Scientist: The target is a Chloroflexota protein containing an electron transfer flavoprotein alpha/beta-subunit N-terminal domain: MTIAALILADPESLTKGSPSPALTRLIEAAWSGGAHPILIAGLSVEHNFAPLAQTTEASDQKAAGAEALRLVGGTSALLTLPIAHAGVDPETITALIAAHGREANVVLRAAFNGSAGPIQLTPLSLLEQTDNETATLIECGDEAAVRPSDGRTRLSYEAPPADTNAVDPWERRGGEEG

The starting design is a 72-residue minibinder: SEKEKIDATLRRNFKIFARRLLKVLKAGHPGAVEIFRDLAKNFLAIAKKENQEIYEKAKEEFEDLFEAYDAQ

The two are predicted to dock like this:
Amino acid sequence: MTIAALILADPESLTKGSPSPALTRLIEAAWSGGAHPILIAGLSVEHNFAPLAQTTEASDQKAAGAEALRLVGGTSALLTLPIAHAGVDPETITALIAAHGREANVVLRAAFNGSAGPIQLTPLSLLEQTDNETATLIECGDEAAVRPSDGRTRLSYEAPPADTNAVDPWERRGGEEG
Amino acid sequence: SEKEKIDATLRRNFKIFARRLLKVLKAGHPGAVEIFRDLAKNFLAIAKKENQEIYEKAKEEFEDLFEAYDAQ
């Protein structure tokens, strides 16, 4: 059983074939936290992130989860990691994965001082429903899990979606014709 | 070089992962332990492809940790 990571990047995360320091850090944090495979969405071009990660054209969490399961037949959950939170401690990721191992059928969200951030672990079985209704908060002592790095924009201040049909990070980025 | 970057990444992440694996094994929740068995296999598969020395060190350490857990 494995936990896939989905990094929600942007075109600024890869400039002239060079990953930004933020993207590089987040890939390493996800892997050292225990996630595999690591999928990177939101880049304008493919890039070789071997051995730790790969680009994806998945347009939503369901598609990313299906891709992860095809890559690794034992994929159990999808960990969503917005680039604005690239400062997240790998220990926070490990805590989410360990909590999933204890309660495999709940959506988990990282929290700091009781405030939920956008880092979320969703069991594959729950990707097909309107999630966010039953998220369990995992207090991690990691401010970076809820407070974005400076200079990043609206992802830092979006409330978690109350309705997945209204606000979905994938819908904000998907559907664009290049 | 790209090889040196990959080796540095593997060495750093080996240390970090081993520390976290020990915490998971000390807590001893069977579901979490089983997830971390698979994560250890993934680490070893990457290390085996990229650096045999790191692979051999990691394999020995992970085997020792799981044997100690399984013996209790």

Where does it sit?

Colleague: Binder helix 1 runs past the target's P51, E28, W31 and S32 to P90, E91 and T94, forming salt bridges with both glutamates. Helix 2 shares some of that surface and also meets the target's M1, G34, H36, I97 and A98. All structures and binding effects here are computed predictions, not laboratory measurements.

Scientist: The first trial is I16H+F36H. Does it retain less affinity than the starting design?

Colleague: Yes, it is predicted to retain less. Binder I16 originally rests against target S32, and binder F36 against target T94. The variant cannot be placed reliably, so its contacts are unknown. Two polar histidines may be poor substitutes for hydrophobic packing, though neither can be blamed alone. The starting design remains the current lead.

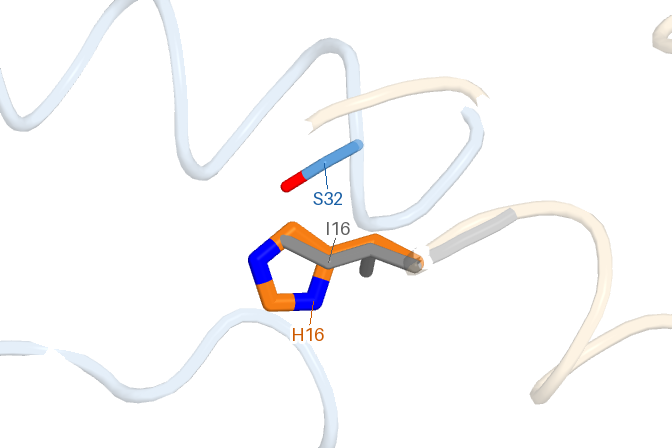
I16H near target S32, with the old side chain gray, the new one orange and the target blue. Throughout, dashed lines are the polar contacts of just the one model drawn; the description keeps to bonds found in a majority of the models.

Scientist: Comment on whether H29Y+N42G favours or disfavours binding.

Colleague: It disfavours predicted binding. In the current lead, loop residue H29 lies against target R102, and binder N42 hydrogen-bonds to target H36. No dependable pose emerges for the variant. Glycine removes that bonding side chain and tends to loosen helices, a plausible cause, but the mutations are not separated.

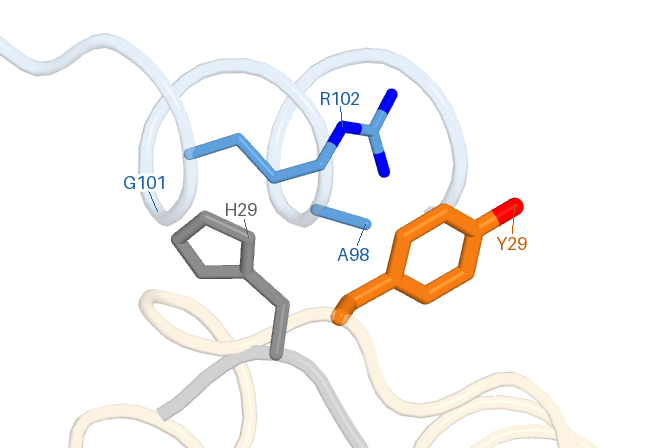
H29Y beside target A98, G101 and R102.

Scientist: Is E50Y harmful or helpful?

Colleague: Neither, by the prediction, so it is not kept. Tyrosine leans on target P51 just as glutamate does. The binder shifts, bringing its T9 and L10 against that proline while losing other contacts, including the hydrogen bond from its N13 to target S32. The gains and losses may cancel.

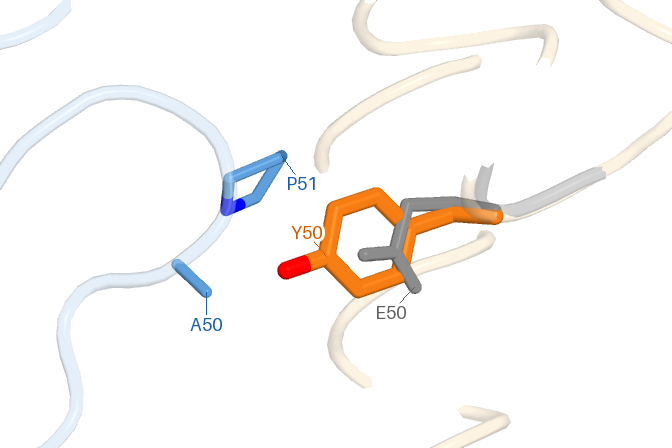
E50Y beside target A50 and P51.

Scientist: Does R20Q+H29Y retain less affinity than the current lead?

Colleague: No, its predicted affinity is about the same. In a shifted pose, binder Q20 still touches target E91 and T94, but lacks arginine's contact with target P90 and its hydrogen bond to T94. Tyrosine takes over histidine's contact with target R102. Both spots stay occupied, which may be enough to break even. The current lead stands.

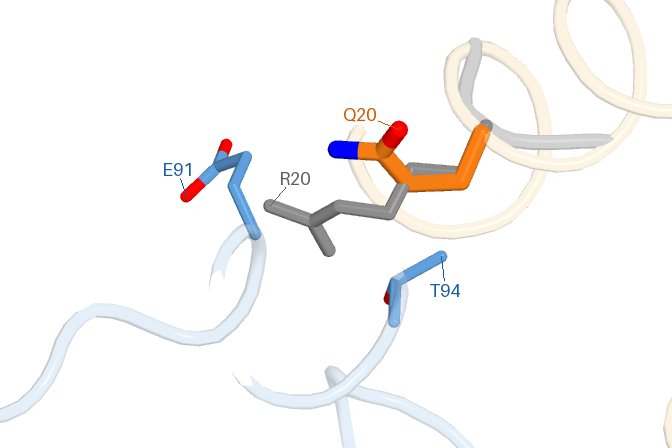
R20Q with target E91 and T94.

Scientist: Does D38M favour or disfavour binding?

Colleague: It does neither, as modelled, and is set aside. Binder D38 hydrogen-bonds to the backbone of target M1, whereas methionine only grazes target M1 and T2. The pose moves, and binder I35 leaves target H100. That hydrogen bond seems dispensable.

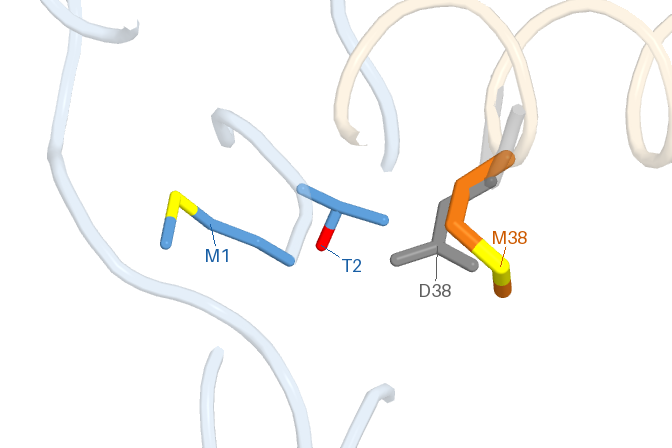
D38M next to target M1 and T2.

Scientist: Is I6R+R20K harmful or helpful?

Colleague: Harmful, the prediction suggests. Binder I6 normally sits on target P51, while binder R20 spans target P90, E91 and T94. The variant's placement is uncertain. Arginine puts a charge at a nonpolar contact, and lysine keeps the positive charge without arginine's broad hydrogen-bonding group. Either could matter.

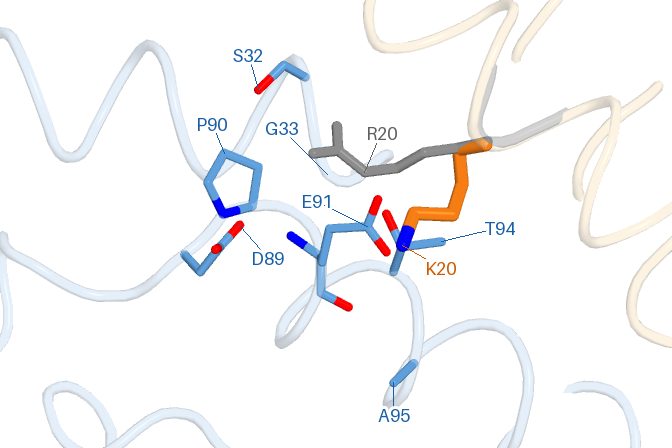
R20K among target residues including P90, E91 and T94.

Scientist: Does A32N+D38Y hold less affinity than the current lead?

Colleague: Yes, its computed affinity is lower. Binder A32 fits against target A98, and binder D38 against target M1. Both replacements are bulkier, so crowding is possible, but there is no trustworthy pose to show it.

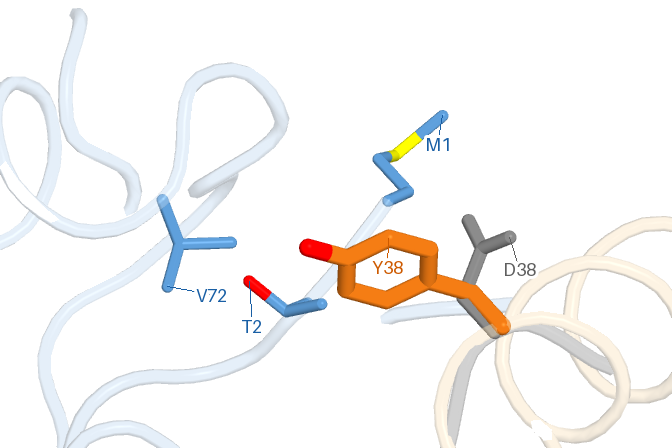
D38Y with target M1, T2 and V72.

Scientist: Comment on whether N42T favours or disfavours binding.

Colleague: It is predicted to do neither, and is not adopted. Threonine stays against target H36 without asparagine's hydrogen bond. As the pose adjusts, binder L10 leaves target W31 and binder N13 loses its bond to target S32. Simple packing may suffice at position 42.

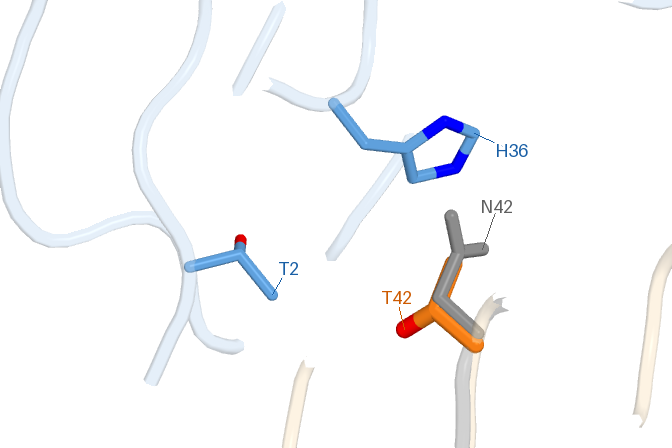
N42T beside target T2 and H36.

Scientist: Is I16V+F43D harmful or helpful?

Colleague: Harmful, according to the prediction. Binder I16 meets target S32, and binder F43 lies against target W31. The new contacts cannot be established. Valine has less reach, and aspartate offers a short, charged side chain where a ring meets the tryptophan, so both might cost packing.

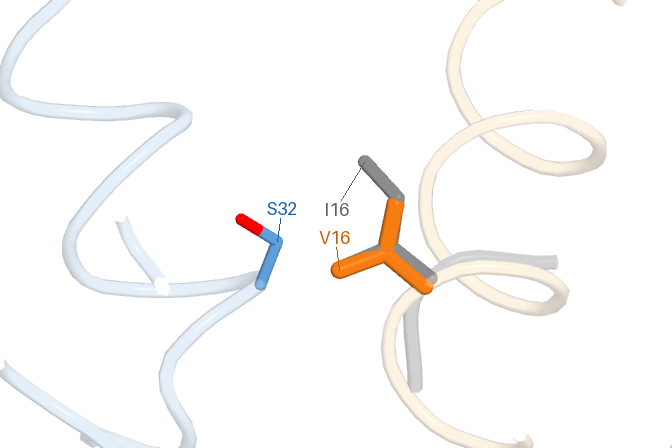
I16V near target S32.

Scientist: Does R20Q+H29L retain less affinity than the current lead?

Colleague: No, it is predicted to hold more, and becomes the current lead. Binder Q20 gives up arginine's contact with target P90 but touches E91 and T94, this time keeping the hydrogen bond to T94. Leucine replaces histidine against target R102. The binder shifts, bringing its K23 and A27 onto target W170 and its N13 onto target E28, while its I35 leaves target H100. Since R20Q+H29Y makes no headway, leucine appears to suit position 29 better than tyrosine alongside Q20, perhaps through how it seats the loop. Whether R20Q itself helps is unresolved.

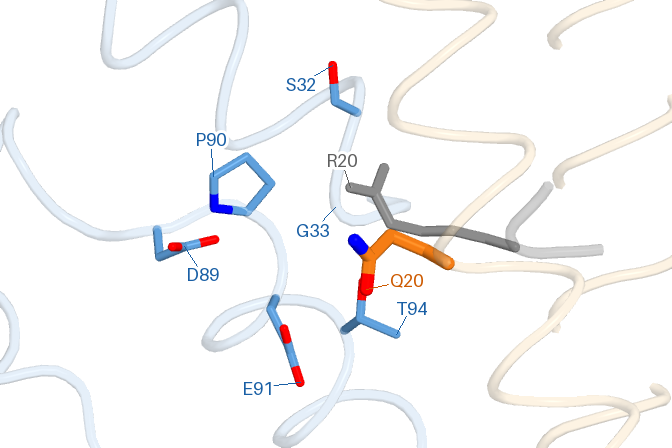
R20Q among target residues including P90, E91 and T94.

Scientist: On that background, does K23N+E50R favour or disfavour binding?

Colleague: It strongly disfavours predicted binding. Binder K23 forms a salt bridge with target E91 and touches target W170, while binder E50 meets target P51. The variant has no reliable pose. Asparagine lacks lysine's charge and reach, and arginine reverses the charge at position 50, but their shares of the loss are unknown.

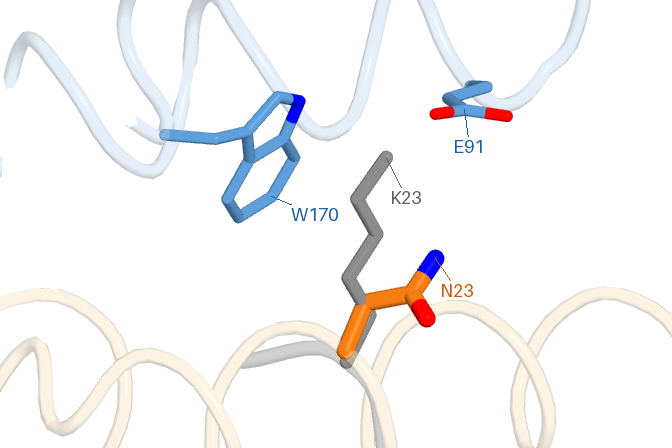
K23N with target E91 and W170.

Scientist: Is E61V harmful or helpful?

Colleague: Harmful, as modelled. E61, on binder helix 3, has no lasting contact with the target, and valine merely brushes target P169. Yet the pose changes, and binder T9, L10 and I16 lose their respective contacts with target E28, W31 and P90. The effect looks indirect, and the local contacts do not explain it.

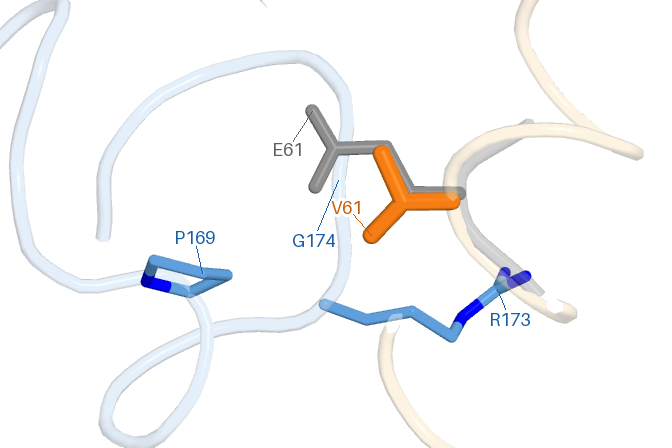
E61V near target P169, R173 and G174.

Scientist: Does F17Y+F43W retain less affinity than the current lead?

Colleague: Yes, it is expected to retain less. Binder F17 rests on target S32, whereas tyrosine only skims target W31, S32 and G34. Tryptophan at 43 keeps phenylalanine's contact with target W31, but the binder moves and its N13 leaves target E28. One or both enlarged side chains may fit this patch poorly.

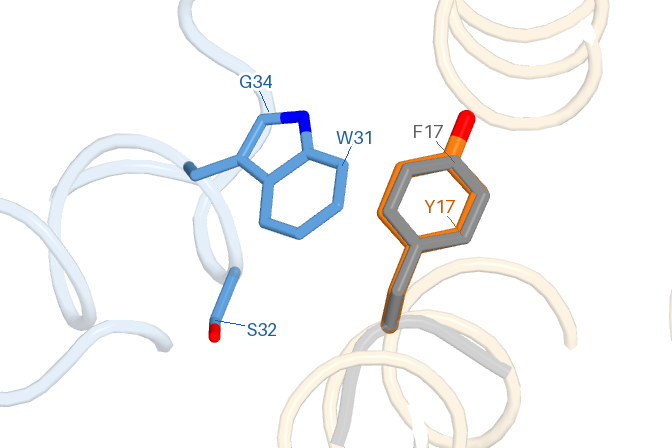
F17Y beside target W31, S32 and G34.

Scientist: Comment on whether F43K favours or disfavours binding.

Colleague: It strongly favours predicted binding, and joins R20Q+H29L in the current lead. Phenylalanine simply lies against target W31. Lysine touches target W31 and G34 and also hydrogen-bonds to the target backbone at W31 and A35. Its hydrocarbon stem probably preserves packing while its amino tip reaches carbonyl oxygens, which a phenyl ring cannot satisfy. Aspartate offers no such donor, and tryptophan lacks the flexibility, although both appear only in paired mutations.

Nearby, binder F14 meets target W31, binder L10 moves from that tryptophan to target P51, and binder N13 gains a hydrogen bond to target E28. Binder T9 and K23 lose their packing against target E28 and E91, respectively.

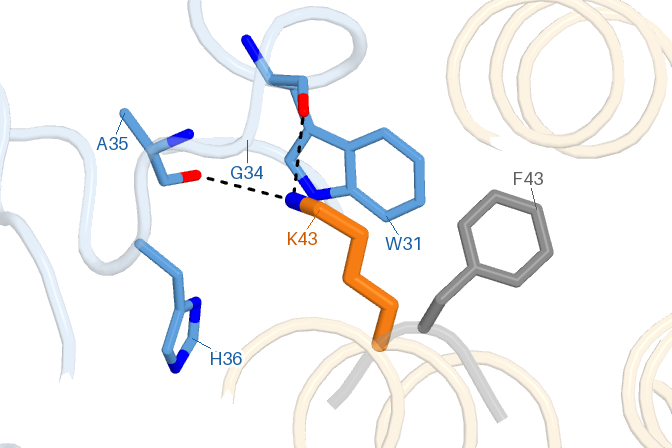
F43K with target W31, G34, A35 and H36.

Scientist: Is F17Q harmful or helpful?

Colleague: Harmful, by the prediction. Binder F17 covers target S32 and G34. Glutamine instead hydrogen-bonds to the backbone of target W31. Binder K23 regains its packing on target E91 and binder F36 trades target T94 for G34, while binder N13 and L39 lose target S32 and T2, respectively. The new bond apparently does not repay the loss of the ring's packing.

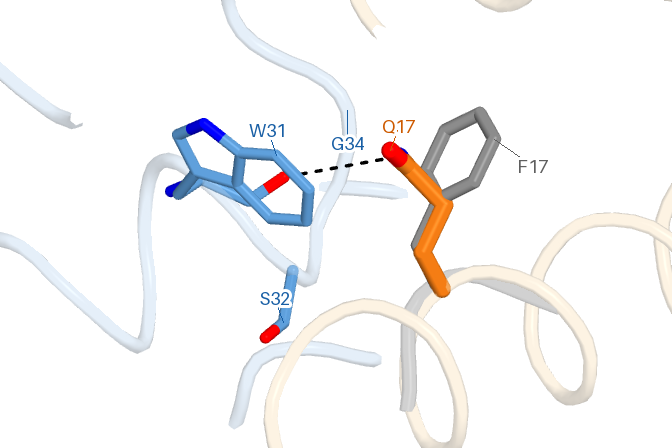
F17Q beside target W31, S32 and G34.

Scientist: Which design comes out best overall?

Colleague: The one carrying R20Q+H29L+F43K, with a confidently modelled interface and far better predicted binding than the start: SEKEKIDATLRRNFKIFARQLLKVLKAGLPGAVEIFRDLAKNKLAIAKKENQEIYEKAKEEFEDLFEAYDAQ

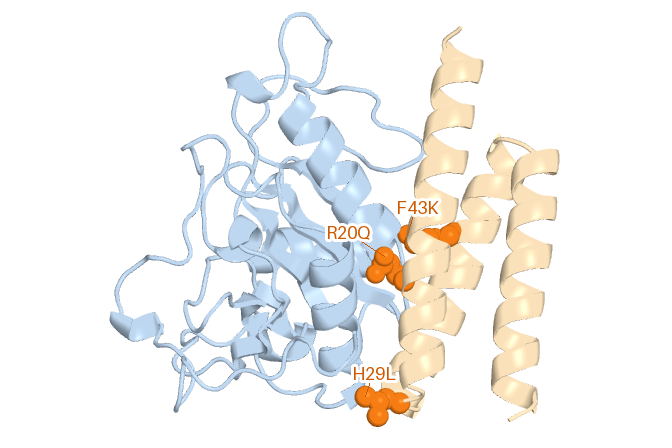
The whole final complex, with the target pale blue, the binder pale orange and the side chains of R20Q+H29L+F43K as orange spheres.

Scientist: What does this target want from a binder?

Colleague: Most clearly, the predictions favour lysine at binder position 43, a long, flexible donor that lies along target W31 and reaches the neighbouring backbone. Around it they favour hydrophobic packing, with binder F14 and I46 on target W31, binder I16 and F17 on target S32, and binder I6 and L10 on target P51. The binder's A32, I35, F36 and L39 cover the target's N terminus and the helix around its I97.

Polar contacts come from binder R12 and N13 at target E28, and binder Q20 at target T94. Q20 is favoured together with leucine at 29, although that leucine is not among the final contacts. Binder positions 38, 42 and 50 tolerate methionine, threonine and tyrosine, respectively, in the starting design, without gain.

The predictions argue against glutamine at 17 and valine at 61. Less specifically, because these mutations come in pairs, they discourage histidines at 16 and 36, larger aromatics at 17 and 43, and especially K23N+E50R. An added hydrogen bond seems to pay here when the side chain also keeps its packing.